Student: The target is the HTH-type transcriptional regulator BetI from Micrococcaceae: MAAVVGTEAAAGAGSRPGVGVREDRKAATRQQIQRATLDLIEDQGLEAVTVGRIAERAGISERTFFRYFGSKEAAAVPGQADLTAALVGAELPPGPPGRILQELTSVSRARFAAEVEHYEFRRISRVLLQEPKLLQVVTRQELDLVEALSASLVERGLLSPLRALLVAEMVACTWRVAWQCFAREEAAGRPADPLDLFEAAVADLAEIAAGAGPAGRQPQS

The starting design is a 64-residue minibinder: SREKHRLLFQLSILHYELTAVSDDDEDDEMFDLVREIKEDIKNGNFKEAREKMEEIKEFIEARR

In silico complex, binder last:
């Protein structure tokens, strides 16, 4: 799964004045590190990049880097750790499986939108096409996300094991399909809005699962 | 190997959560612990890693 699209990332608008100076600084620092990491990957390739060089370019210490990320790969694609933490930590009211899916989809939507608005989604998409090792990392992280979310839903007593796995897969699927379709449109040179693709994926999944077919419904382009 | 991957992924989530509850000028010892856990996992010291991960979980819970 890739993370940022459509606008120059790192807009300081992600945090309101008065919400918390601490939250504003953390978001800005993550964005600094991600930008520096992507700059170096694009210039030198992933293999040549070191945490020391990232820290130097970002104007921070290696100690500060390690406060935010465990590796250069994590710094390049931080949205997957962020998404997983948000999903596993979500406050979920008890309810039918469809309601739980709706709540988790809402969390996923919010994180996807934040990545589109505040991170280098378009740059990450290009880098993933150029760096097979990063694509392998992202793919592994999606499998791990599904396992972690599924296990959390079972441990919390919210869903049976089979349903928990299905719900976790549906959440991961809508994010991945939105990204894949966006990347395909970008490669073809066609304008695409990744948020519209996300909403289309959510709506289409619901329609397909209900067995009604695609009659009359049009995805946004 | 599968246990190693699973623990590394769980550690990445704990690391993210730790950053969310920590100030820039505090809790460096907890971030040192994250790095120590990563080395334990890479070296196959899974019992030690899990015990230390519980310490981080307790720290995070105290700050929520």
């Amino acid at each position: 799964m890739a993370a940022v699209v459509g606008t120059e990332a790192a807009a300081g608008a992600g945090s309101r004045p008065g919400v918390g100076v601490r939250e504003d600084r953390k978001a800005a620092t993550r964005q600094q590190i991600q930008r520096a990491t992507l700059d170096l990957i694009e210039d030198q390739g992933l293999e040549a990049v070191t945490v020391g060089r990232i820290a130097e370019r970002a104007g921070i210490s290696e100690r500060t880097f390690f406060r935010y990320f465990g590796s250069k790969e994590a710094a390049a694609v931080p949205g997957q750790a962020d998404l997983t933490a948000a999903l596993v930590g979500a406050e979920l009211p008890p309810g039918p499986p469809g309601r739980i899916l709706q709540e988790l989809t809402s969390v996923s939507r919010a994180r996807f939108a934040a990545e589109v608005e505040h991170y280098e989604f378009r740059r990450i998409s290009r880098v993933l096409l150029q760096e097979p090792k990063l694509l392998q990392v992202v793919t592994r992280q999606e499998l791990d996300l599904v396992e972690a979310l599924s296990a959390s839903l079972v441990e919390r007593g919210l869903l049976s094991p089979l349903r928990a796995l299905l719900v976790a897969e549906m959440v991961a699927c809508t994010w991945r399909v939105a990204w894949q379709c966006f990347a395909r449109e970008e490669a073809a040179g066609r304008p695409a809005d990744p948020l519209d693709l996300f909403e289309a994926a959510v709506a289409d999944l619901a329609e397909i699962a209900a067995g009604a077919g695609p009659a009359g419904r049009q995805p946004q382009s | 190997s599968r246990e190693k991957h699973r623990l590394l992924f769980q550690l990445s989530i704990l690391h993210y959560e730790l950053t969310a509850v920590s100030d820039d000028d505090e809790d460096d010892e907890m971030f040192d612990l994250v790095r120590e856990i990563k080395e334990d996992i890479k070296n196959g010291n899974f019992k030690e890693a899990r015990e230390k991960m519980e310490e981080i979980k307790e720290f995070i819970e105290a700050r929520r």

How does it sit?

Tutor: All structures and binding effects here are computed predictions, not measurements. On the binder's first helix, Phe9, Ile13 and Tyr16 meet a target patch including Asp82, Thr84 and Asp144, while His15 and Thr19 reach target residues 66 to 69. An acidic loop faces target Arg22, Arg25 and Arg67, and the second helix rests against target Arg63, Phe66 and Arg67.

Student: What does the first round's swap, Phe31Trp in the second helix, do?

Tutor: It is predicted to destabilize the complex greatly. Phe31 lies against target Arg67, whereas the variant cannot be placed reliably. The larger ring may not fit.

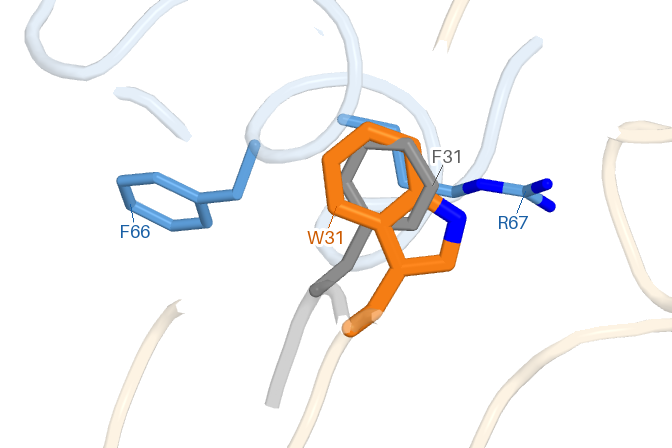
Phe31Trp near target Phe66 and Arg67, with the old side chain gray, the new one orange and target residues blue. In every panel, a dashed line is a polar contact in that particular model; the description keeps to bonds found in a majority of the models.

Student: And His15Ile, in the first helix?

Tutor: The calculation strongly disfavors it. His15 hydrogen-bonds to the backbone of target Phe66 and Arg67. Isoleucine's side chain cannot, which may explain why no dependable pose emerges.

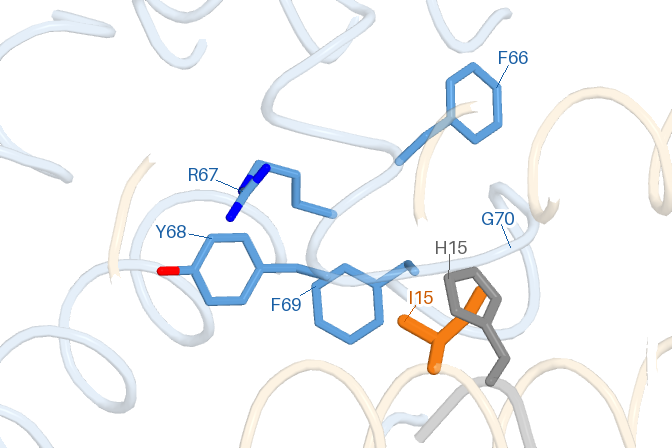
His15Ile beside target Phe66 through Gly70.

Student: What about Ala20Asp, further along that helix?

Tutor: It is predicted to be harmless, but no improvement, so it is not kept. A backbone hydrogen bond to target Lys26 gives way to a salt bridge with target Arg30, perhaps an even trade.

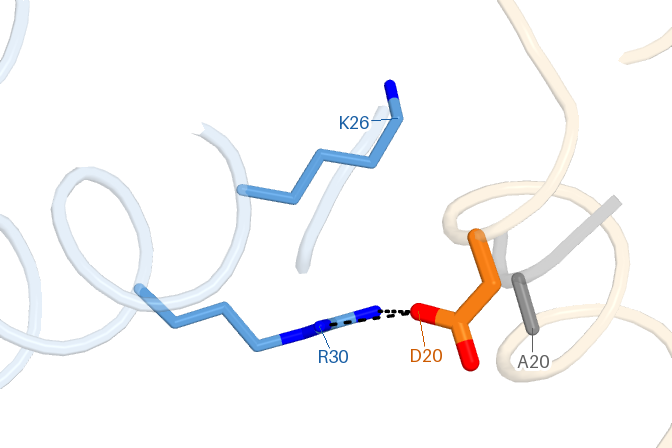
Ala20Asp with target Lys26 and Arg30.

Student: How does Arg35Gln fare in the second helix?

Tutor: The calculation is indifferent, and the start remains the reference. Arg35 rests on target Phe66, which glutamine only grazes, suggesting that this contact is dispensable.

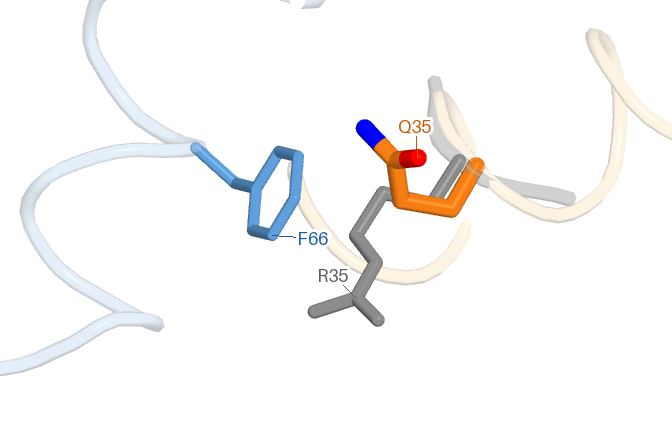
Arg35Gln beside target Phe66.

Student: And Val21Glu/Asp27Thr, in the first helix and loop?

Tutor: The pair is predicted to be very harmful. Val21 only brushes target Lys26 and Asp27 has no lasting partner, so the contacts don't explain why the variant's placement becomes uncertain. Neither swap can be singled out.

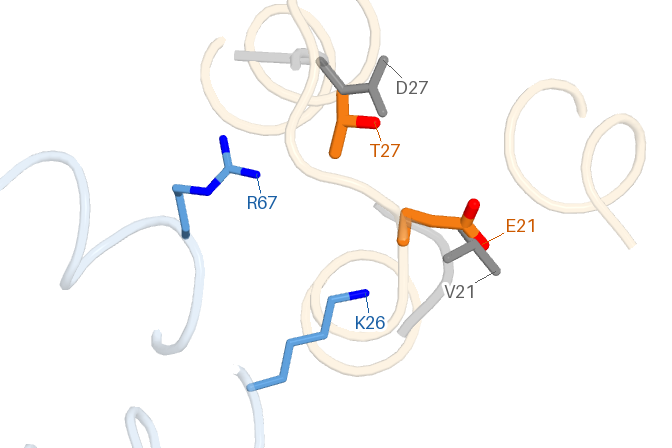
Val21Glu/Asp27Thr laid onto the earlier design's pose, with target Lys26 and Arg67.

Student: What happens with Tyr16Lys, in the first helix?

Tutor: It is disfavored by the calculation. Tyr16 lies against target Arg30 and Asp82 and hydrogen-bonds to the latter. Lysine could pair with that aspartate in principle, but no trustworthy pose appears, so charge seems a poor substitute for the ring.

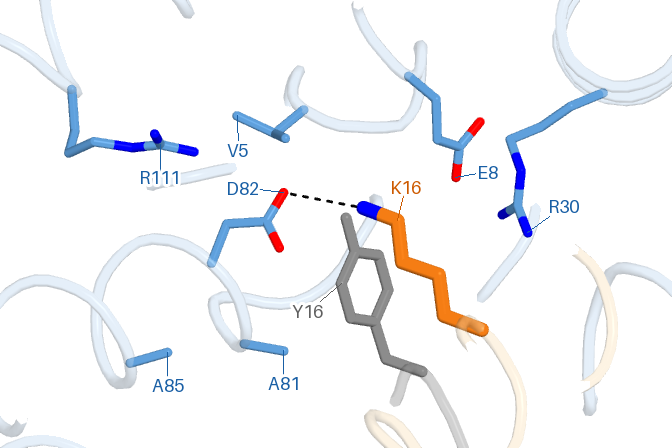
Tyr16Lys amid target residues including Arg30, Ala81, Asp82 and Ala85.

Student: And Thr19Glu, a turn along?

Tutor: It is predicted to stabilize the complex and becomes the reference. Glutamate gives up threonine's hydrogen bond to the target Arg67 backbone, stays against target Tyr68, and adds salt bridges with target Lys26 and Arg30. Matching this basic patch probably drives the gain. Binder Asp23 also gains a bridge to target Arg25.

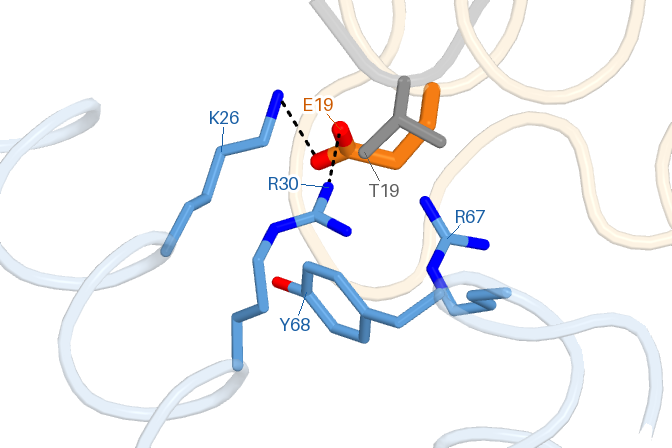
Thr19Glu with target Lys26, Arg30, Arg67 and Tyr68.

Student: What does Ile13Met do on the same helix?

Tutor: The calculation favors it, and it is carried forward. Isoleucine touches target Ala81 and Thr84; methionine also reaches Ala85, while binder Phe9 gains target Ala148. A longer, flexible chain seems to cover these small residues better.

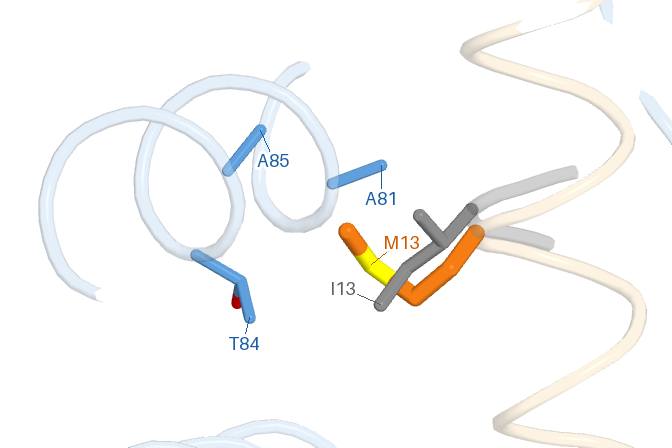
Ile13Met against target Ala81, Thr84 and Ala85.

Student: And Phe9Tyr, a turn earlier?

Tutor: It is predicted to be harmful. The ring stays on target Asp144 but loses Ala148, possibly because the hydroxyl suits that nonpolar spot poorly.

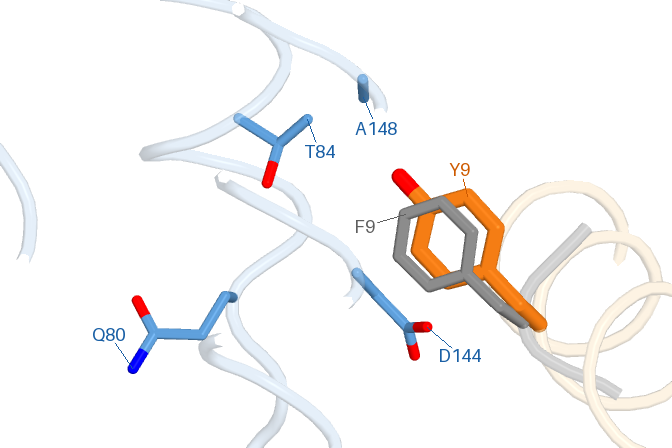
Phe9Tyr with target Gln80, Thr84, Asp144 and Ala148.

Student: How does Phe31Trp fare on the current reference?

Tutor: Again the calculation strongly disfavors it. Tryptophan keeps the contact with target Arg67, but binder Asp23 loses its backbone hydrogen bond there, and binder Asp28 and Arg35 lose packing against target Arg63 and Phe66, respectively. The extra bulk appears to disturb its surroundings.

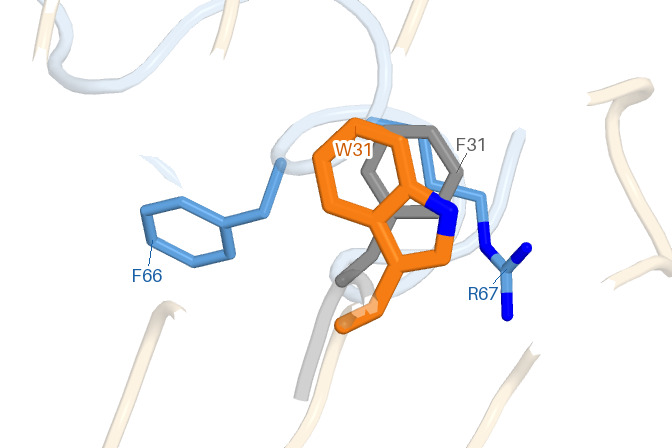
Phe31Trp beside target Phe66 and Arg67.

Student: What about Tyr16Ile?

Tutor: It is predicted to destabilize the complex. Isoleucine still meets target Ala81 and Asp82 but lacks the hydrogen bond to Asp82, so packing alone seems insufficient.

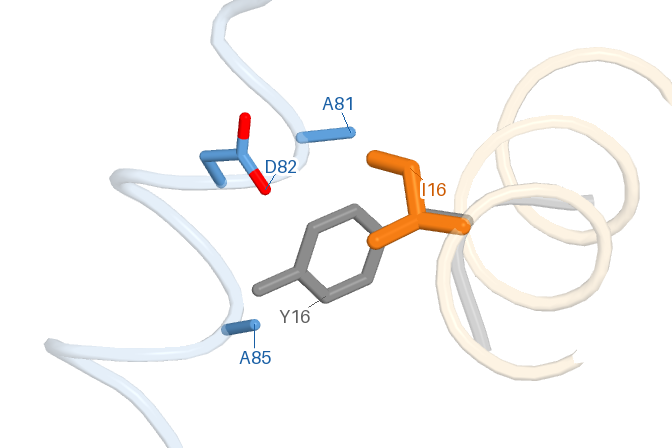
Tyr16Ile with target Ala81, Asp82 and Ala85.

Student: And Asp32Asn, in the second helix?

Tutor: This swap is disfavored by the calculation. In the reference, Asp32 forms a salt bridge with target Arg63. Asparagine, similar in size but neutral, finds no stable partner, suggesting that the charge matters.

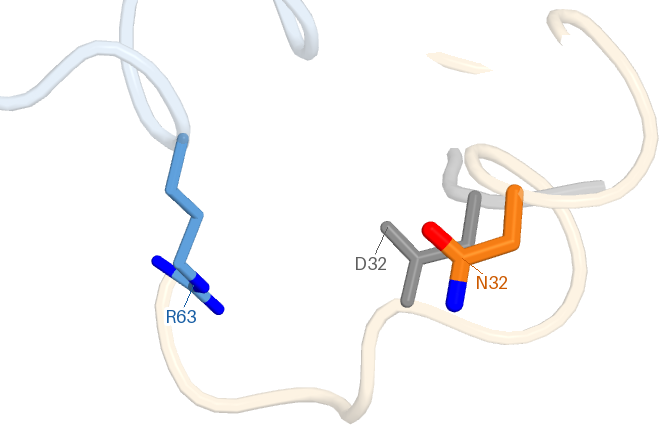
Asp32Asn near target Arg63.

Student: What comes of Asp24Glu/Glu26Lys, in the loop?

Tutor: Together they are predicted to be helpful, and both join the reference. Binder position 24 trades a salt bridge with target Arg25 and a backbone hydrogen bond to target Arg67 for glancing contacts. Binder position 26 keeps its backbone bond to that same Arg67. These contacts don't explain the gain, and neither swap can take the credit alone.

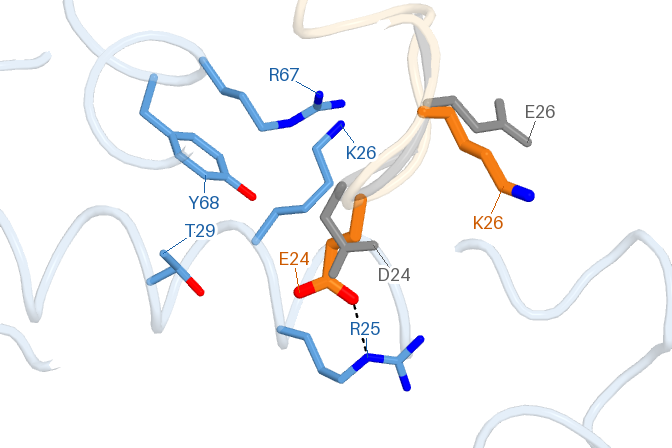
Binder Asp24Glu/Glu26Lys with target Arg25, Lys26, Thr29, Arg67 and Tyr68.

Student: And Arg35Trp?

Tutor: It is predicted to destabilize the complex severely. Arg35 touches target Phe66 while close to the like charge of target Arg63; with tryptophan, the binder has no reliable placement. Since glutamine is tolerated in an earlier round, bulk is a likelier cause than lost charge.

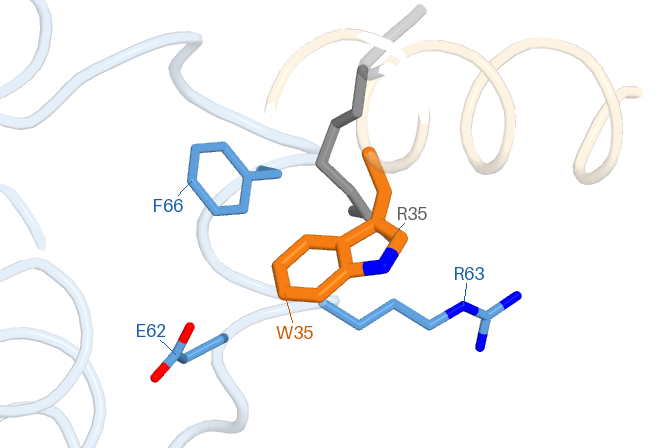
Arg35Trp near target Glu62, Arg63 and Phe66.

Student: How about Met13Leu?

Tutor: The calculation disfavors it. Like isoleucine, leucine touches target Ala81 and Thr84 but misses Ala85, supporting the idea that methionine's reach matters.

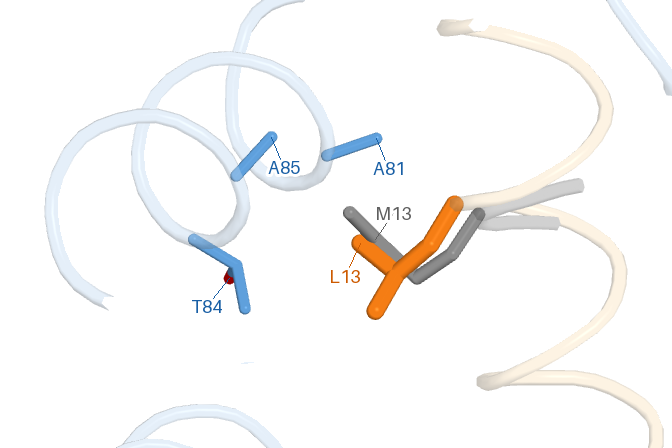
Met13Leu against target Ala81, Thr84 and Ala85.

Student: What does Tyr16Gly do?

Tutor: It is predicted to be very harmful. The hydrogen bond to target Asp82 and all of tyrosine's packing vanish, while binder Phe9 and Met13 lose target Ala148 and Ala85, respectively. Glycine may also loosen the helix.

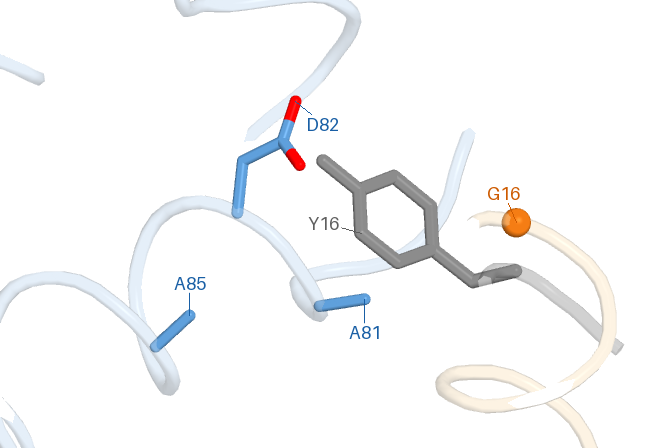
Tyr16Gly with target Ala81, Asp82 and Ala85.

Student: And Ala20Gly/Lys38Ile, one in each helix?

Tutor: The pair is strongly disfavored by the calculation. Position 20 grazes target Lys26 either way. Lys38 hydrogen-bonds to the backbone of target Gly70, whereas isoleucine just leans on target Phe66 and Gly70. The lost bond, glycine's flexibility or both could be responsible.

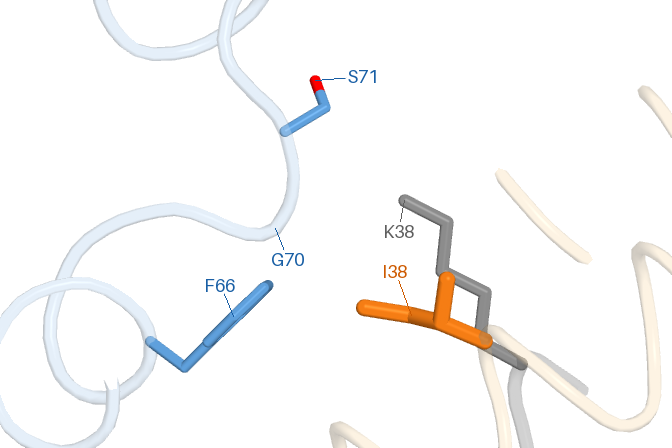
Lys38Ile with target Phe66, Gly70 and Ser71.

Student: Which design comes out best overall?

Tutor: The one carrying Ile13Met/Thr19Glu/Asp24Glu/Glu26Lys, which the calculation favors far above the start, with a confidently predicted interface: SREKHRLLFQLSMLHYELEAVSDEDKDDEMFDLVREIKEDIKNGNFKEAREKMEEIKEFIEARR

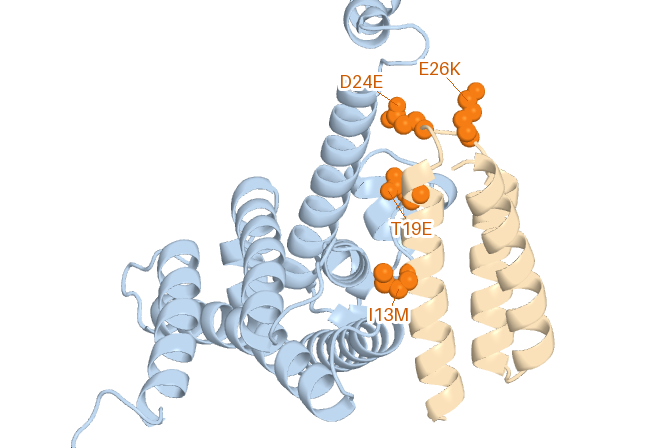
The final complex, with the target pale blue, the binder pale orange and side chains that differ from the start as orange spheres.

Student: So what does this target want from a binder?

Tutor: The predictions favor acidic side chains placed against its basic residues: binder Glu19 at target Lys26 and Arg30, and binder Asp23, Asp28 and Asp32 at target Arg22, Arg67 and Arg63, respectively. Placement seems to count more than net charge, since an extra acid at position 20 brings no gain and the favored loop is less acidic.

Along the first helix, they favor phenylalanine at 9, a long nonpolar methionine at 13, and rings that both pack and hydrogen-bond, histidine at 15 and tyrosine at 16. On the second, they favor keeping Phe31 and, less certainly, Lys38. They argue against tryptophan at 31 or 35, a hydroxyl on the ring at 9, shorter branched chains at 13, losing the polar rings at 15 and 16, and neutralizing Asp32.